# A nanobody against a Serratia DUF7480 protein

Our target was the DUF7480 domain-containing protein from Serratia.

Target sequence: MKKILLLFIPLFISGCPMGDKVNLRPAKATVAGSKICIFVDRNDMEREESLLKVAIWQYGNDNYDYEKSYVNTPVALEPGKCVPGVDEYDFIPGEGYSIIVSTPLHPYEAGFIVWKRGEEVVLESN

Starting nanobody, numbered sequentially along the chain: QVQLAESGGGLVQPGGSLRLSCSASGGLGGALYVGWYRQAPGKQRELVASIWNVVDDYTNYADSVKGRFTISRDNVEKRVYLEMNNLKPEDTAVYYCNAYIGRRNYWGQGTQVTVSS

Backbone model:
Amino acid sequence: MKKILLLFIPLFISGCPMGDKVNLRPAKATVAGSKICIFVDRNDMEREESLLKVAIWQYGNDNYDYEKSYVNTPVALEPGKCVPGVDEYDFIPGEGYSIIVSTPLHPYEAGFIVWKRGEEVVLESN
Amino acid sequence: QVQLAESGGGLVQPGGSLRLSCSASGGLGGALYVGWYRQAPGKQRELVASIWNVVDDYTNYADSVKGRFTISRDNVEKRVYLEMNNLKPEDTAVYYCNAYIGRRNYWGQGTQVTVSS
């Protein structure tokens, strides 16, 4: 029996030596024009990829709060560019979120807590 | 705080079947990953089957269980199942559910599966 230790620790793995395991990569969050922008850094995405799905989960909820599929609607995801569709979601100050951005090559995950300071949206890494 | 619970273990004869169930206090709908692991006495914990919540559910199986075990997700009941068929004595172990939710891993307490000759 093969020992596939990397499957036991799917956390934050930059790559699996065993091949076809899901290769989860990081995504990042920033604030642009008072809106939250999710993007994949150029170091984590070598080239433009097809965007397949965006999912948003508010910590503590039973299900994903938002899911949008692009499988039938061709949309490009460029390194460093904001993932489309996230600006449709109303983030609640004080809550934490996990955002999954899926392409044919990788799922990308960002996590953060949303705060407000007056009118300014502020993100706390988690 | 997410808490996982396994059920469905027990004693079965070789060739028999069992279905394990995993649930979470906040539901498994937010899980990016759910995996079933097992640990026999004196052995290391090993992956048995896993399911990833990407565009389509992506499943993996240990070679020793391929064709006999099936992992599945039920979003209505908010559970993940491991259907185990044609059980063999070497499948005897404590089976654990593992879920990756909100950038954290959670483990259940385990459920005993015993396949007696």

Every structure and binding outcome here was computed, and none was backed by experiment.

## CDR3 and its neighbouring loops

We begin with mutant Y100R, for which predicted affinity went sharply down. The binder's Y100, in CDR3, had rested against target L24 and E109 and hydrogen-bonded to E109. You might expect arginine to suit that glutamate, but no reliable complex emerged, suggesting that charge could not stand in for the ring.

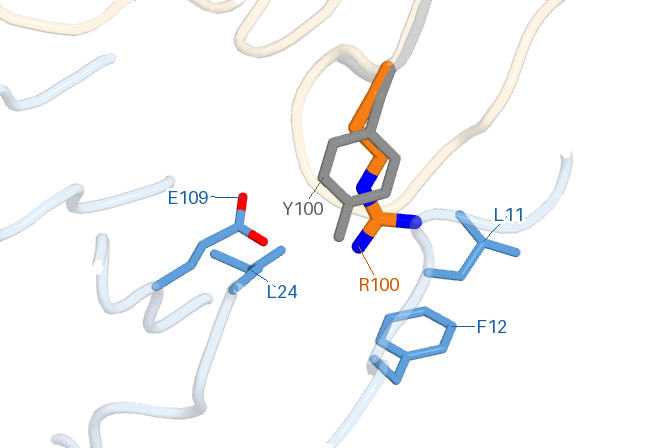
Y100R laid onto the earlier pose, with the old side chain gray, the new one orange, and target residues including L24 and E109 blue. Dashes in these pictures mark polar contacts in a single prediction; the text counts only contacts that most of the models share.

As a result of G29P+Y33F+V55T+R103Y, much of the predicted affinity was lost, along with any dependable pose. In the binder, G29 had made a backbone hydrogen bond to target D62, V55 had touched target L52, and R103 had lain against target E109, while Y33 had no steady partner. Proline may have strained CDR1, but we cannot single out one change.

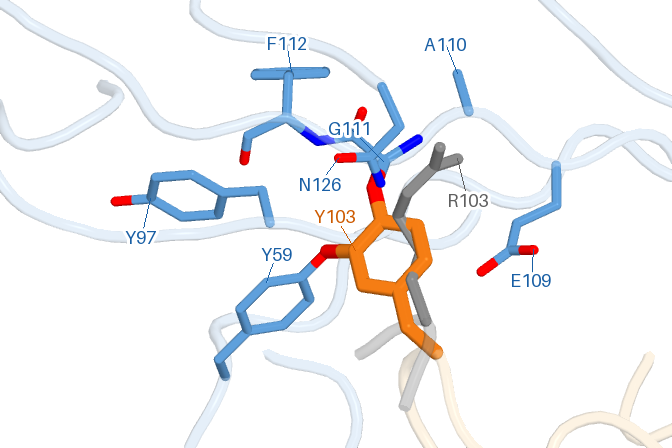
R103Y, with target residues including E109, A110 and G111.

## CDR2 and the surrounding surface

Mutant V54L, assessed against the target, gave a gain in predicted affinity and became the working design. This CDR2 leucine kept valine's contact with target P107 and added a backbone hydrogen bond to target K53. The pose shifted too: binder Y33 met target P17, binder Y37 bonded to the backbone of target M18, and binder W52 bonded to target D20. The longer side chain probably helped by reseating the nanobody.

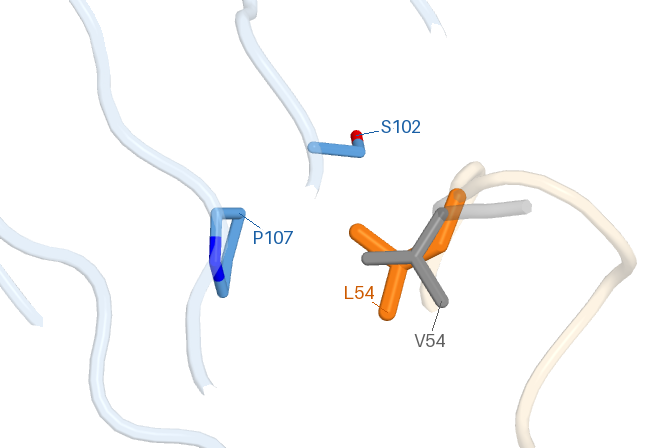
V54L beside target S102 and P107.

For G30N+L54V+Y58I+G102A, predicted affinity was far down, and the binder could not be placed with confidence. This mutant undid the new leucine and removed the Y58 ring from target V22. It also enlarged the binder's G30 and G102, which had both grazed target W57. Any of these could have contributed.

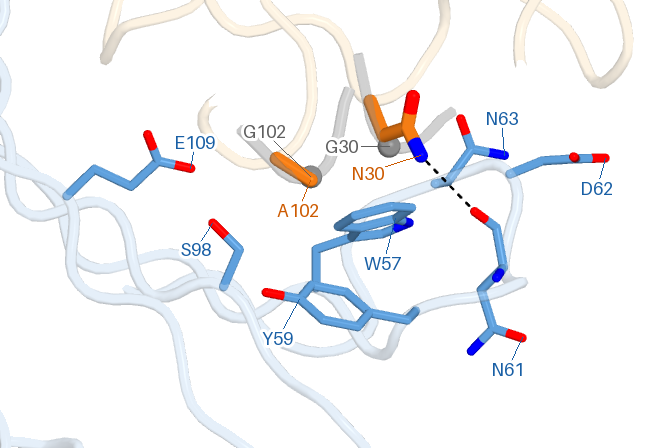
G30N and G102A, with target residues including W57, Y59 and D62.

With W52Y, a great deal of predicted affinity was lost. The binder's tryptophan had spanned target P17, D20, V22 and L24 and hydrogen-bonded to D20; tyrosine retained only V22. Binder Y33 and S50 also let go of target D20, and binder Y58 of target V22, although binder V55 reached target V71. The larger ring apparently held this patch together.

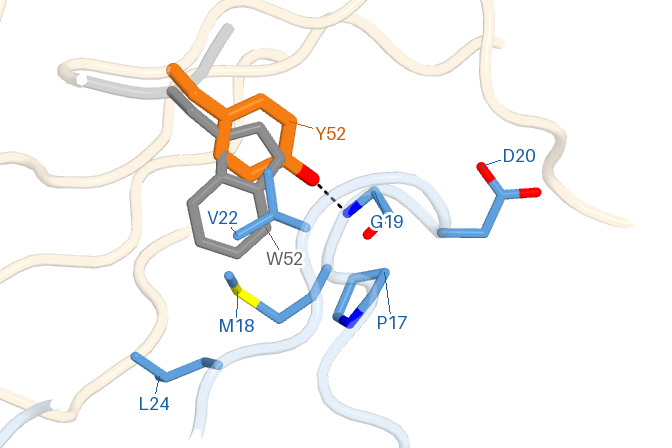
W52Y among target residues including P17, D20, V22 and L24.

## The CDR1 glycines

Mutant G30F, set against the target, showed essentially no change in predicted affinity and was not kept. Glycine had only brushed target W57, D62 and Y64. Phenylalanine pressed against these and N63, with a backbone hydrogen bond to Y64, while binder V55 met target V71. But binder G29 lost its bond to target D62 and binder L47 left target D20, so gains and losses may have cancelled.

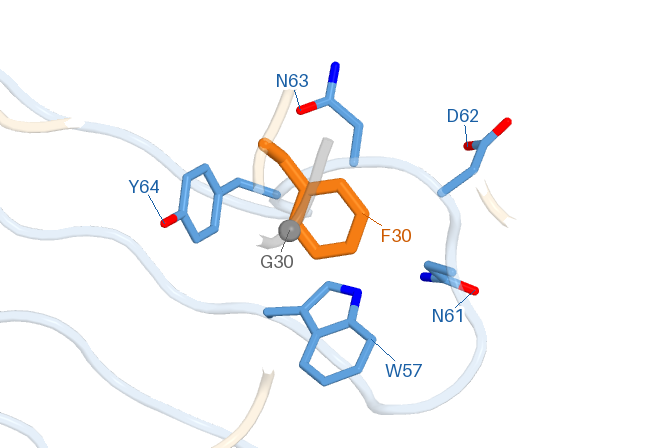
G30F, with the old binder laid onto the new pose, near target W57, D62, N63 and Y64.

For G26A, predicted affinity stayed about flat, and the working design kept its glycine. That residue had skimmed target N61 and D62, and alanine merely skimmed D62, so the added methyl seemed to have little to do.

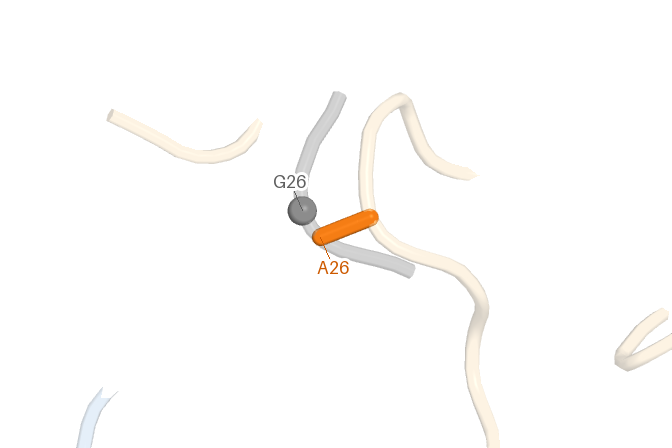
G26A, with no target residue close enough to be drawn.

## Around target P17 and D20

As a result of Y100N, predicted affinity fell steeply, and no trustworthy pose remained. By now the binder's tyrosine lay against target P17 as well as L24 and E109. Asparagine can hydrogen-bond, but it is short and has no ring. Taken with the arginine result, this suggested that the site needed tyrosine's combination of reach and flat surface.

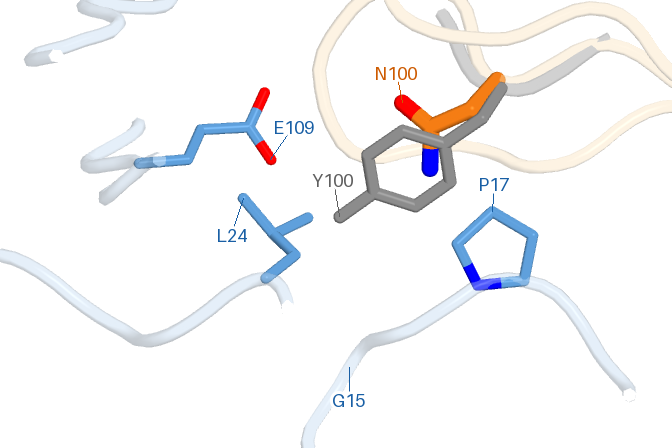
Y100N laid onto the earlier pose, with target G15, P17, L24 and E109.

Mutant Y33D, judged against the target, brought a large loss in predicted affinity. This CDR1 tyrosine had leaned on target P17 and D20. There was no credible new pose to inspect, but aspartate would have given up that packing and put a negative charge beside another.

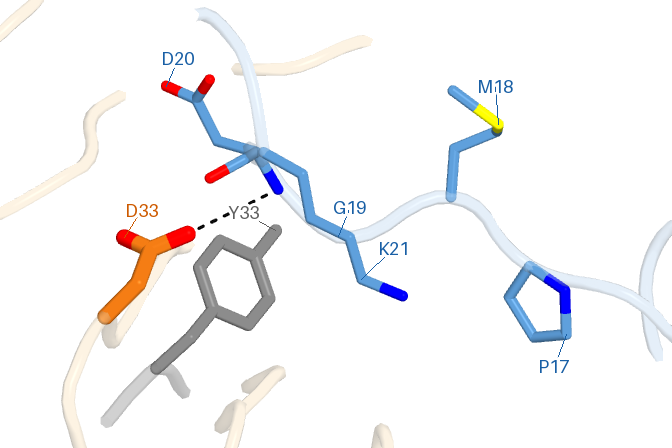
Y33D beside the target stretch from P17 to K21.

For Y33R, predicted affinity went up, and arginine joined L54 in the working design. It preserved the packing against target P17 and formed a salt bridge with target D20. Elsewhere, binder L47 met target G19, while hydrogen bonds from binder G29 to target D62 and from binder R103 to target G111 disappeared. Opposite charges at position 33 had given opposite outcomes, which pointed to the salt bridge as the benefit.

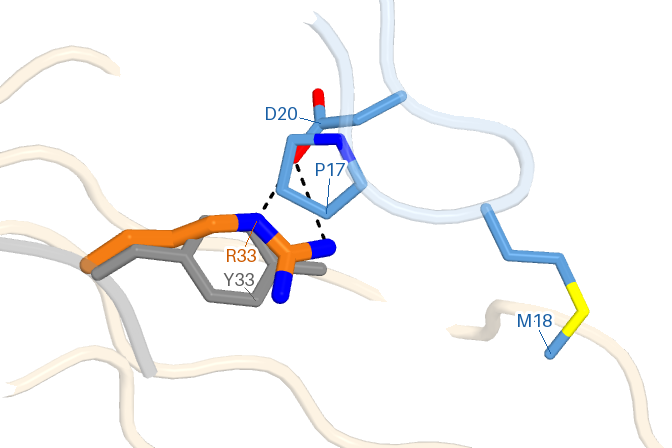
Y33R with target P17, M18 and D20.

## Around target W57 and E109

With I101A, predicted affinity was neither clearly gained nor lost, and the change was set aside. In CDR3, alanine still touched target W57, as isoleucine had. Binder Y100 picked up contact with target P17, and binder R103 slipped off target G111. Isoleucine's extra bulk looked dispensable.

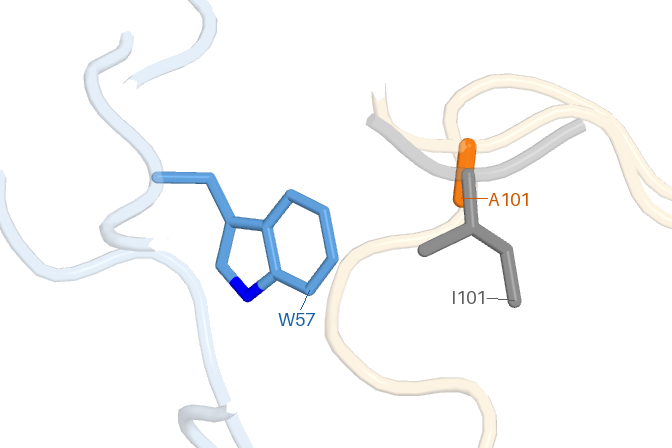
I101A next to target W57.

Mutant G30F, now assessed on the design carrying R33, showed a loss in predicted affinity. Phenylalanine again covered target W57, D62, N63 and Y64, and binder W107 reached target M18. Glycine already made the backbone bond to target Y64 here, so there was perhaps less to gain, but the contacts did not explain the decline.

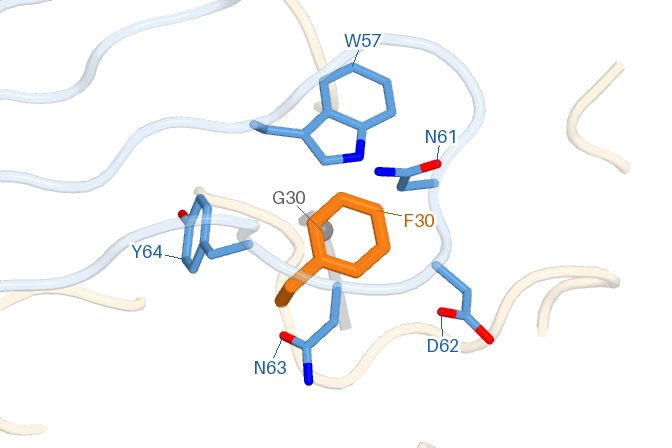
G30F near target W57, D62, N63 and Y64, with the old binder laid onto the new pose.

For G30F+V55I+I101A+R103F, predicted affinity went up, and the whole set entered the working design. Binder F30 lay against target W57 and D62, exchanging the backbone bond to Y64 for one to D62. Binder I55 extended from target L52 to K53 and V71, while binder A101 stayed on target W57. Binder F103 covered target A110 as well as arginine's former partners, E109 and G111. Binder W52 also reached target P107, and the backbone of binder G102 bonded to target E109.

Broader nonpolar packing along the target's strands was a plausible reason, but no single change earned the credit. G30F and I101A had not helped alone, and V55I and R103F were never tried separately.

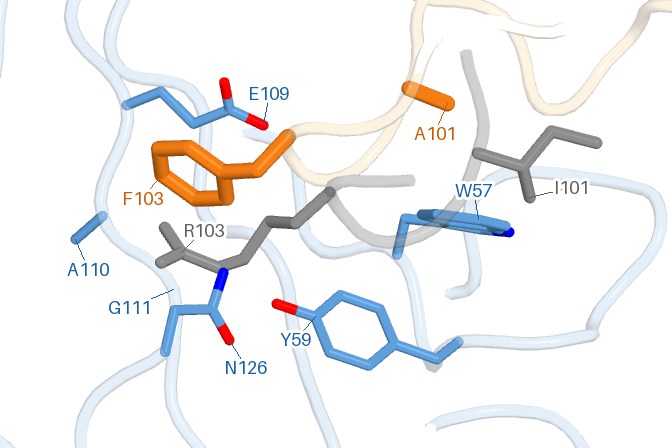
R103F and I101A, with target residues including W57, E109, A110 and G111.

## CDR1 and the target's aspartates

As a result of G26S+L32I+R33T+A101R, predicted affinity dropped heavily, with no convincing pose. Binder G26 had hardly touched the target, but binder L32 had sat against target L24 and I100, and binder A101 against target W57. Threonine could not keep binder R33's salt bridge to target D20. That was one likely cost, though altered branching at 32 or a long, charged residue at 101 may also have hurt.

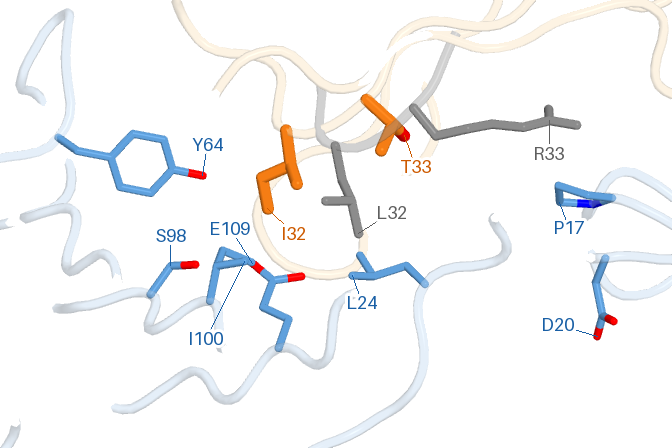
L32I and R33T, with target residues including P17, D20, L24 and I100.

Mutant G27D, weighed against the target, gave a loss in predicted affinity and was left behind. The binder's glycine had only grazed target D62. Aspartate brought a negative charge close to it, and repulsion was the likely penalty.

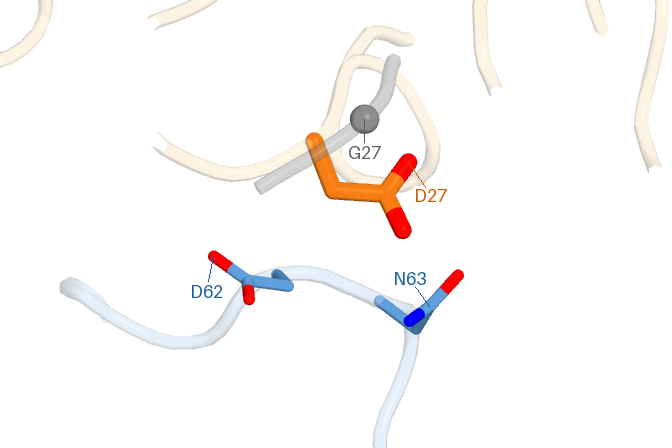
G27D near target D62 and N63.

## What this target wants from a binder

The best design overall carried G30F+Y33R+V54L+V55I+I101A+R103F. Its interface was modelled with confidence, and its predicted binding was far better than that of the starting nanobody.

Final sequence: QVQLAESGGGLVQPGGSLRLSCSASGGLGFALRVGWYRQAPGKQRELVASIWNLIDDYTNYADSVKGRFTISRDNVEKRVYLEMNNLKPEDTAVYYCNAYAGFRNYWGQGTQVTVSS

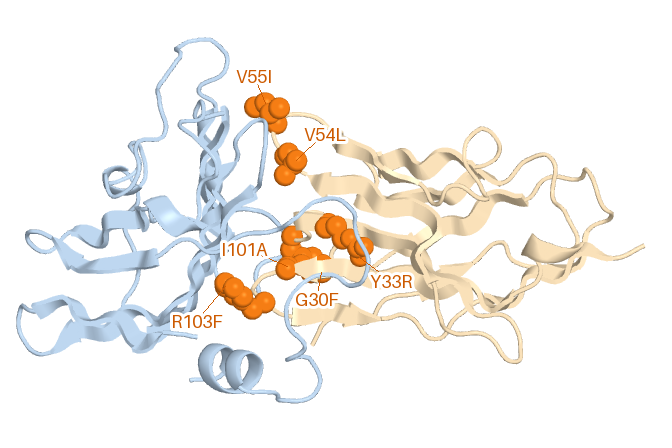
The whole final complex, with the target pale blue, the binder pale orange, and side chains that differ from the start as orange spheres.

So what should you take away? The predictions favored aromatic anchors on the binder: tryptophan at 52, across the target loop from P17 to L24, and tyrosine at 100, against target P17, L24 and E109. They favored arginine at binder position 33, opposite target D20, and leucine at 54, against target P107. Phenylalanines at binder positions 30 and 103, isoleucine at 55 and alanine at 101 were supported only as a set.

The predictions argued against replacing either anchor and against placing acidic side chains near target D20 or D62. Nor did they reward extra contact for its own sake: on its own, phenylalanine at binder position 30 touched more of the target without improving predicted affinity.